The target is PRTRC system protein E from Bryobacterales.

Target sequence: MDLKVYYQKLRETEGAISEPFVVIISLPTPDGGRAGLAAEAPKEVAARMIVNGRARLATEEEAEQFREATARAQRAAEEAALAERIQVTVVTEAEAKKGQGGPQAIRGK

Starting minibinder: HSSKERFEEELERILEEVAERYLEEVKKEDLVDFRRFAELFKRIVDRELERAADEFSPEELKEIREALQEMYEELIEEMIRRRAQ

In silico complex, binder last:
Amino acid sequence: MDLKVYYQKLRETEGAISEPFVVIISLPTPDGGRAGLAAEAPKEVAARMIVNGRARLATEEEAEQFREATARAQRAAEEAALAERIQVTVVTEAEAKKGQGGPQAIRGK
Amino acid sequence: HSSKERFEEELERILEEVAERYLEEVKKEDLVDFRRFAELFKRIVDRELERAADEFSPEELKEIREALQEMYEELIEEMIRRRAQ
Repeated sequence: MDLKVYYQKLRETEGAISEPFVVIISLPTPDGGRAGLAAEAPKEVAARMIVNGRARLATEEEAEQFREATARAQRAAEEAALAERIQVTVVTEAEAKKGQGGPQAIRGK
Repeated sequence: HSSKERFEEELERILEEVAERYLEEVKKEDLVDFRRFAELFKRIVDRELERAADEFSPEELKEIREALQEMYEELIEEMIRRRAQ
């Protein structure tokens, strides 16, 4: 591709993306790149991938599905991390109380 | 190597390692959200530059940030390419 044509396409593609991040979908490439992989990337990176024929913009439906799935996964990860911290705290406190001779009913038992 | 160059090289090495770990974590996922990597990258850069603020002029800090911004984009592009391979 002519460098002047490349940079003009790059400016046009980037300028069409209003948000700082955008969802892109990978395209098959001659070097063996797989198609159909979704990623949310900075618009500058997205524009280069699009102009180089490695990705396309996601449709509105694809982008919405991506963001819903990503948000659900993020919430699940945060809940799991919180639960792990609570469990560690409870075990540590129980060990300290055992050393102090805590209430017998708790030990029961 | 100047003090600035050694600092920049070490920070770049750390950020490359972070990118490698991030890629391994998301390599088998069909959905990758680079906002999380962007947040992590920014947090590390801000912390390290704040810790080094007394060692470098504002102009030197600006130059370091500009180089790291370029690296940020290159790392994400490389991760996208490698994930597809």

All structures and changes in binding described here are computed predictions, not measurements.

D30K+E73N+I76V greatly reduces predicted binding relative to the starting design, the initial reference. There, binder Glu73 forms a salt bridge with target Arg48, and binder Ile76 rests on target Pro42 and Val45. The variant gives up that charge and shortens the hydrophobic side chain, but it cannot be placed reliably, so the cause stays open.

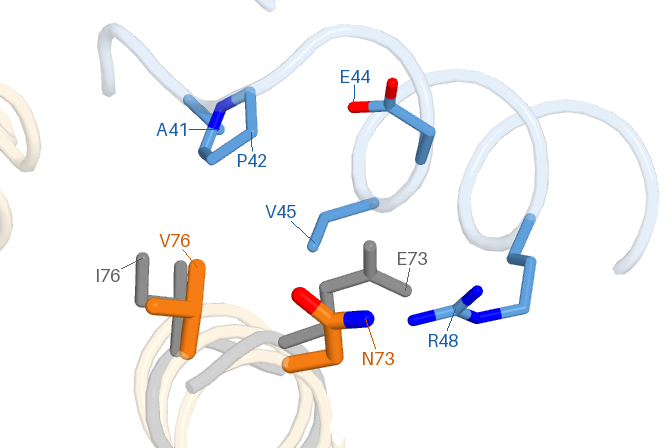
E73N+I76V overlaid on the reference pose near target Pro42, Val45 and Arg48, with old side chains gray, new ones orange and target residues blue. Throughout, dashed lines are the polar contacts of just the one model drawn; the text goes by what most predictions agree on, which may be fewer bonds.

With R35L+Y72K+E77W+R83P, the modelled interaction gets much weaker. Binder Arg35 and Glu77 can no longer form their salt bridges to target Glu40 and Arg48, and proline may distort the end of the binder's third helix. No dependable pose emerges to separate these effects.

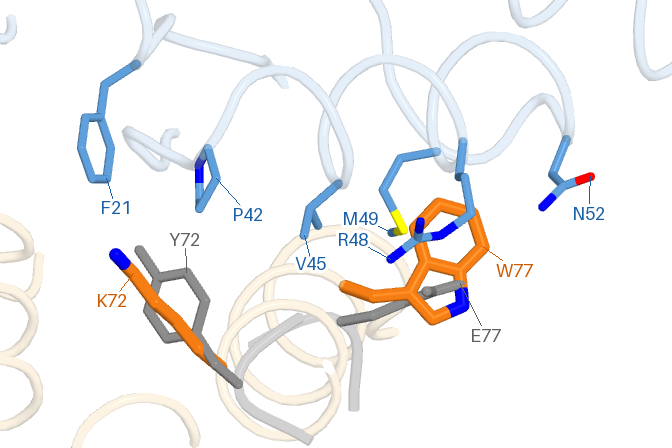
E77W+Y72K overlaid on the reference pose, with target Phe21, Pro42, Arg48 and Met49.

E77R alone sharply reduces predicted binding. In the reference, binder Glu77 pairs with target Arg48 and lies against target Met49. The variant's placement is uncertain, but arginine would plausibly turn that attraction into repulsion.

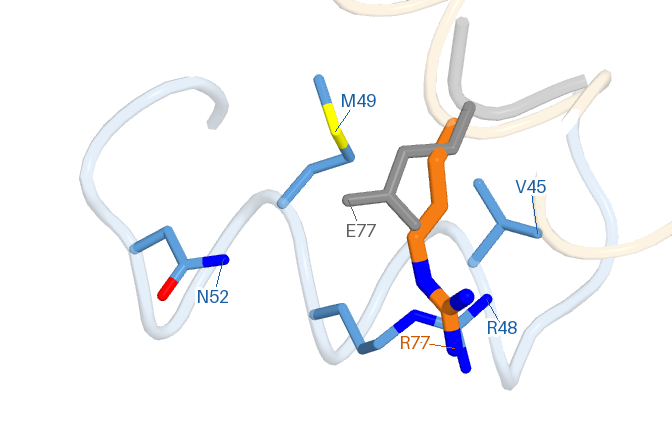
E77R overlaid on the reference pose beside target Arg48 and Met49.

R35G+E73M+R83Y+Q85H underperforms by a wide margin in silico, with no settled pose. It removes salt-bridge partners of target Glu40 and Arg48, along with the side chain of binder Arg83, which hydrogen-bonds to the backbone of target Ala38. Any of these losses could contribute.

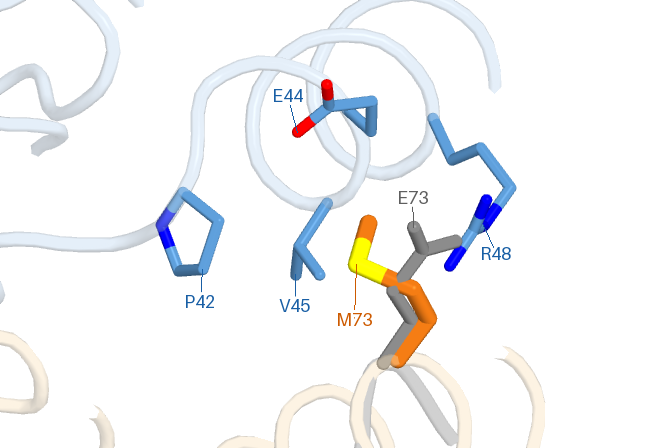
E73M overlaid on the reference pose near target Glu44, Val45 and Arg48.

For D30S+D33A+E73K, predicted binding is strongly reduced. The binder shifts, and its Ala33 lacks the contacts aspartate makes with target Phe66 and Thr70. Binder Lys73 lies against target Glu44 and Val45, but the salt bridge to target Arg48 is gone, and a positive charge may be unwelcome so near that arginine.

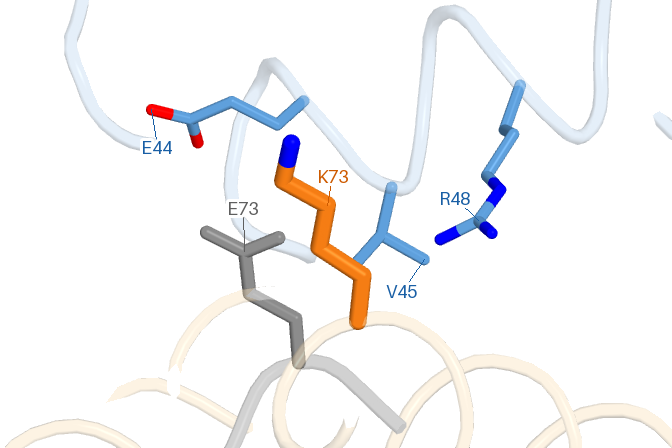
E73K with target Glu44, Val45 and Arg48.

D30K+D33S+E48Q+E73N improves predicted binding and becomes the reference. Binder Ser33 hydrogen-bonds to target Glu40, replacing an aspartate that puts two negative charges close together. Binder Asn73 likewise removes a negative charge near target Glu44, while binder Glu70 takes over the salt bridge to target Arg48. Binder Lys30 only grazes the target and Gln48 has no lasting contact, so relief of repulsion is a likely explanation, though no substitution is isolated.

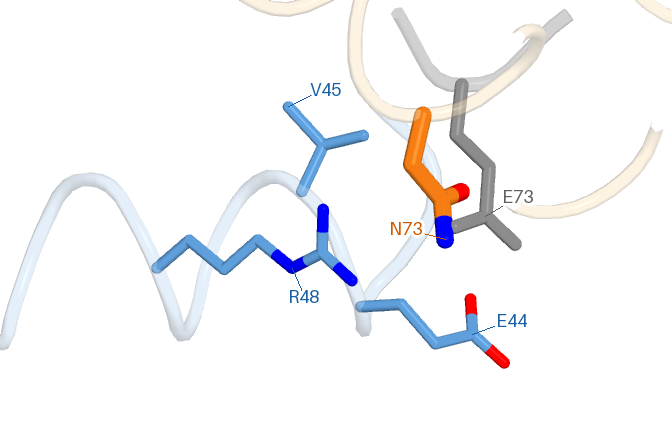
E73N with target Glu44, Val45 and Arg48.

K30T+E77D+R83N makes the modelled interaction far weaker than this new reference. In a shifted pose, binder Asp77 pairs with target Arg54, which loses its contact with binder Arg81. The short binder Asn83 meets target Arg34 and Leu37 but lacks the hydrogen bond to target Ala38. The new contacts apparently do not compensate.

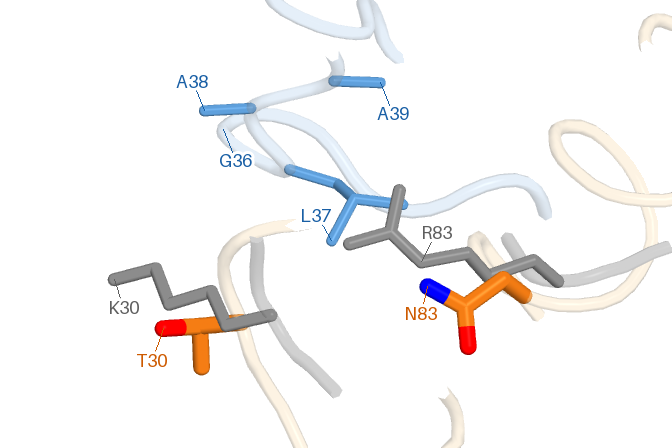
R83N+K30T near target Leu37, Ala38 and Ala39.

E17R+L31A+I76V+R83L leaves predicted binding essentially unchanged and is not kept. The smaller binder Ala31 and Val76 lose target Ala69 and Pro42, respectively, while binder Leu83 trades a hydrogen bond for contact with target Leu37. As the pose moves, binder Ile80 reaches target Ala39 and the backbone of binder Gln85 bonds to target Arg34, perhaps offsetting the losses.

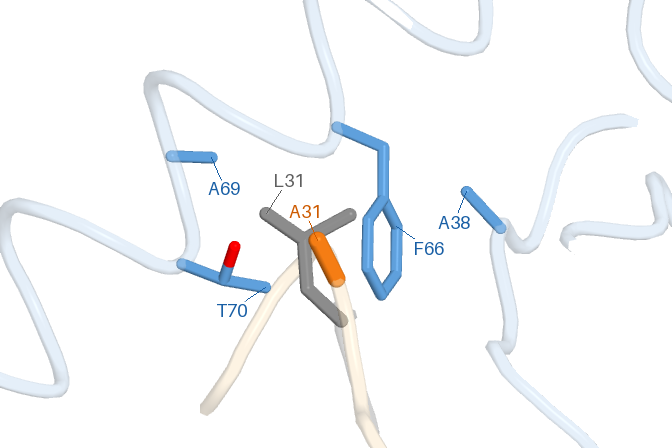
L31A with target Phe66, Ala69 and Thr70.

R83F on its own greatly reduces predicted binding. The ring touches target Leu37 but cannot donate arginine's hydrogen bond to target Ala38, and binder Arg81 parts from target Arg54. The preceding leucine variant tolerates both losses, so the ring's shape or the absence of compensating substitutions may matter.

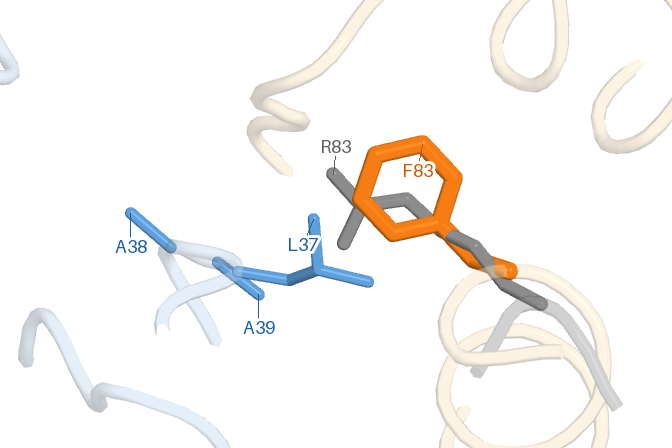
R83F beside target Leu37, Ala38 and Ala39.

L31I+R35L+R83Q heavily underperforms in silico and yields no trustworthy pose. Binder Arg35 normally lies against target Phe21 while pairing with target Glu40. Leucine can supply only the nonpolar half of that role, one possible cause among the three substitutions.

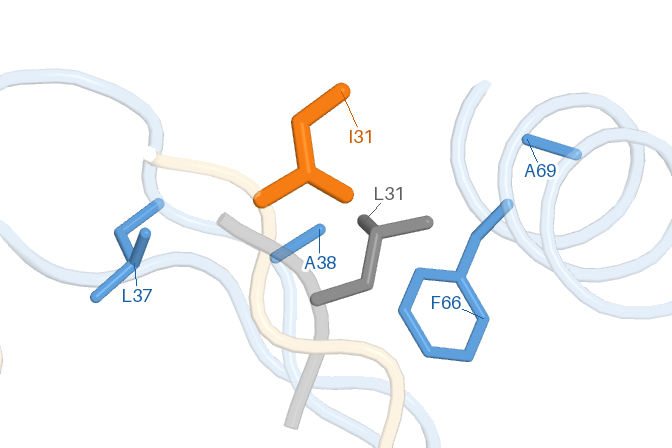
L31I near target Phe66 and Ala69.

Under V32P+R35L+Y72E+A84Q, the modelled interaction weakens greatly. Binder Leu35 keeps target Phe21 but loses the salt bridge, and binder Glu72 lacks tyrosine's contact with target Pro42. Binder Gln84 adds hydrogen bonds to the backbone of target Leu27 and Arg34, but these gains at the helix tip seem insufficient.

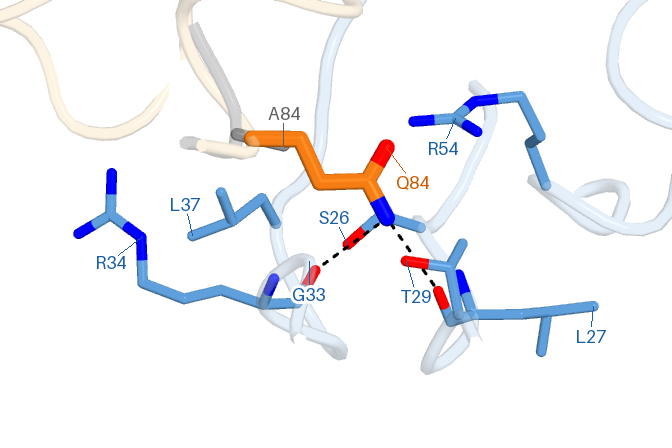
A84Q among target Ser26, Leu27, Gly33 and Arg34.

A38D+E66R+I80M outperforms the reference in silico and is carried forward. The pose shifts, and binder Met80 reaches target Ile24 and Ala41 as well as Met49, which isoleucine already touches. Its longer, flexible side chain probably fits this hydrophobic patch better. Binder Asp38 still meets target Phe21 and binder Arg66 makes no stable contact, though neither can be excluded as a contributor.

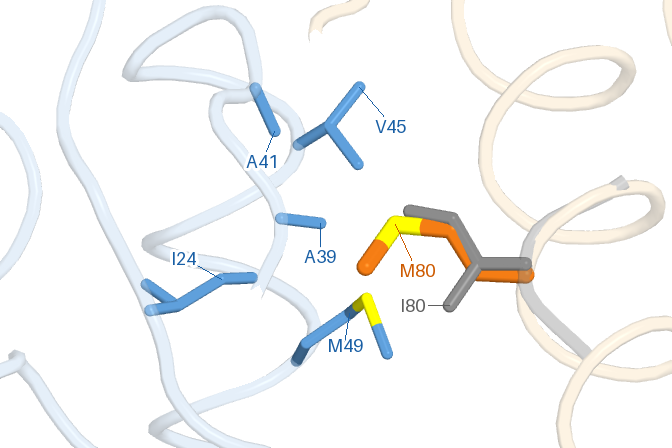
I80M with target Ile24, Ala41 and Met49, the earlier binder overlaid on the variant's pose.

With V45G, predicted binding is improved, and the variant becomes the reference. Position 45, in the binder's second helix, has no steady contact with the target before or after, so the effect is presumably indirect. The binder resettles: its Lys30 and Val32 gain backbone hydrogen bonds with target Ala38, and its Phe34 meets target Ala39. Binder Arg81 also escapes a close like-charge approach to target Arg54, while two packing contacts are lost. The contacts do not explain why glycine causes this shift.

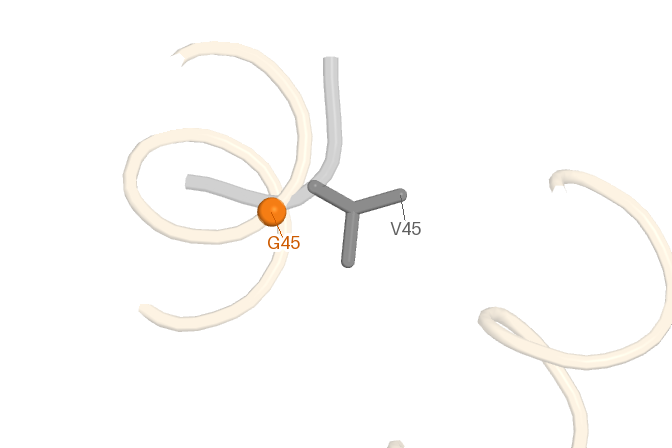
V45G, with no target residue close enough to draw.

S3R+I76V+M80I+R83L reduces predicted binding steeply. Binder Val76 loses target Pro42, binder Ile80 loses target Ile24 and Ala41, and binder Leu83 makes none of arginine's hydrogen bonds. The newly gained backbone bonds to target Ala38 also disappear, suggesting that shortening several helix side chains together unsettles the binder's strand.

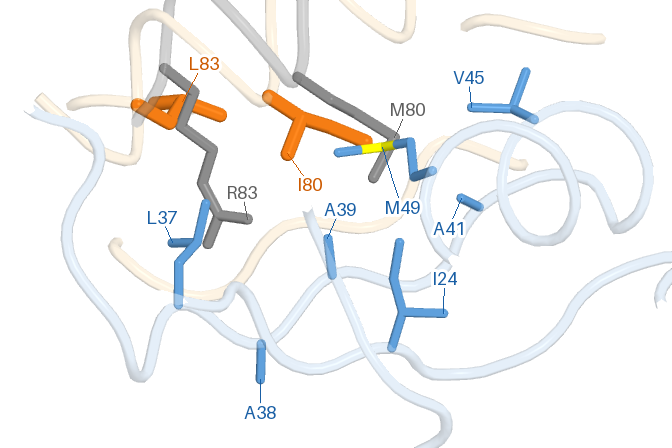
M80I+R83L with target Ile24, Leu37, Ala38, Ala41 and Met49.

F34Y+D38A+N73E+M80A gives a much weaker modelled interaction, with no reliable pose. Binder Ala80 is probably too small for the hydrophobic patch, binder Glu73 may restore repulsion with target Glu44, and binder Tyr34 adds a hydroxyl to a ring that sits against target Ala39.

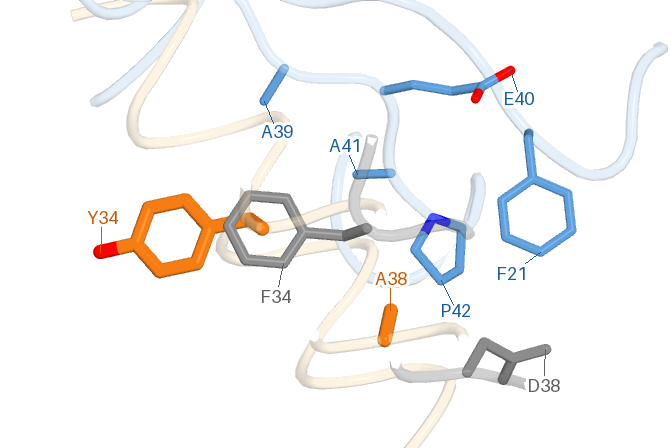
F34Y+D38A overlaid on the reference pose near target Phe21, Ala39 and Glu40.

K27S+R83F+A84D falls far below the reference in silico and cannot be positioned with confidence. It repeats the phenylalanine that is harmful alone. It also puts a charge at binder position 84, whose backbone bonds to target Arg34, with an unknown separate effect.

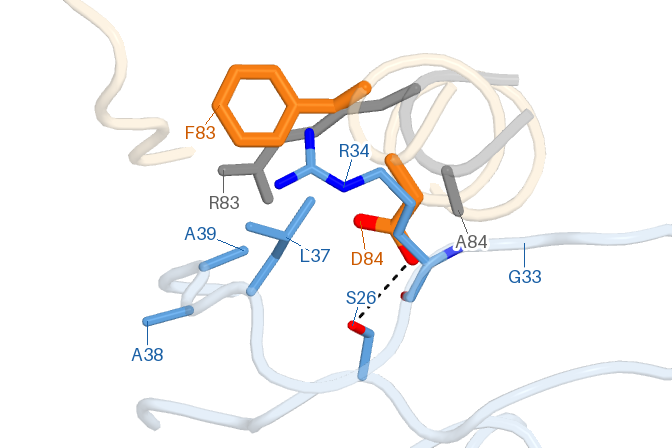
R83F+A84D near target Arg34, Leu37 and Ala38.

After L31A+D38F+M80I+R83L, predicted binding is about the same, and the reference stays. Binder Leu83 again gives up hydrogen bonds, but binder Phe38 spans target Phe21 and Pro42, and binder Ile80 touches target Ala39 and Met49. Unlike the earlier variant containing M80I+R83L, this one keeps binder Ile76 and the backbone pairing with target Ala38, which may help explain the difference.

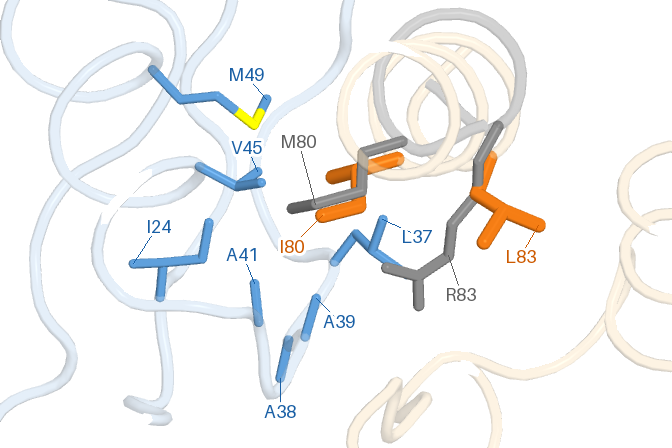
M80I+R83L with target Ile24, Leu37, Ala39 and Met49.

E77G alone makes the modelled interaction far weaker and leaves the pose unresolved. Glycine removes the side chain that rests on target Val45 and pairs with target Arg48, and it may also loosen the helix. Together with E77R, this suggests that the glutamate itself is valuable, beyond simply avoiding a positive charge.

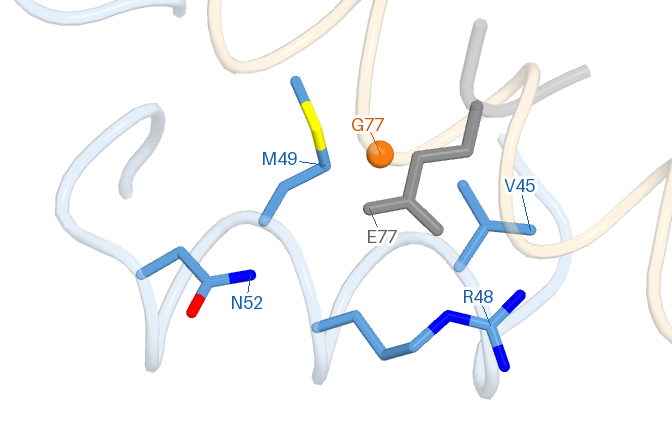
E77G overlaid on the reference pose beside target Val45 and Arg48.

The best design overall carries D30K+D33S+A38D+V45G+E48Q+E66R+E73N+I80M. Its predicted binding is greatly improved over the start, and its interface is modelled with confidence.

Final sequence: HSSKERFEEELERILEEVAERYLEEVKKEKLVSFRRFDELFKRIGDRQLERAADEFSPEELKEIRRALQEMYNELIEEMMRRRAQ

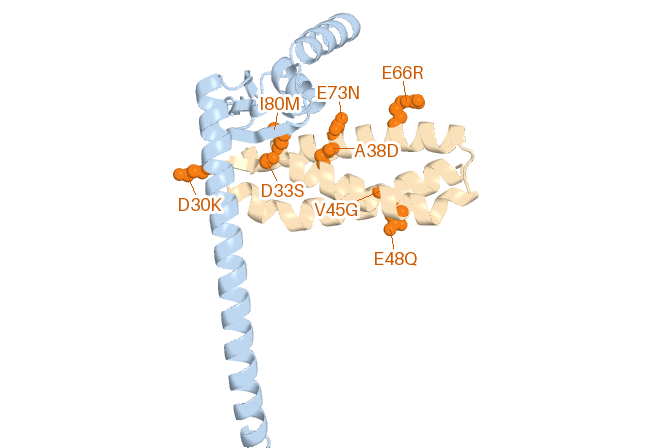
The whole final complex, with the target pale blue, the binder pale orange and side chains that differ from the start as orange spheres.

The predictions favor a binder whose backbone at positions 30, 32 and 34 pairs with target Ala38 and Glu40, an arrangement that binder Gly45 seems to assist indirectly. Target Glu40 is best served by a small neutral hydrogen-bonding residue at binder position 33 and arginine at 35. Along the binder's third helix, they favor Glu77 and Glu70 facing target Arg48, neutral Asn73 near target Glu44, hydrophobic Ile76 on target Pro42 and Val45, and long, flexible Met80 against target Ile24, Ala41 and Met49. Binder Arg83 and Ala84 secure the helix end through hydrogen bonds.

The clearest things to avoid are arginine or glycine at binder position 77 and phenylalanine at 83, although leucine at 83 is tolerated in some combinations. Replacing binder Arg35, or shortening positions 76, 80 and 83 together, is also disfavored, but that evidence comes only from variants with several substitutions.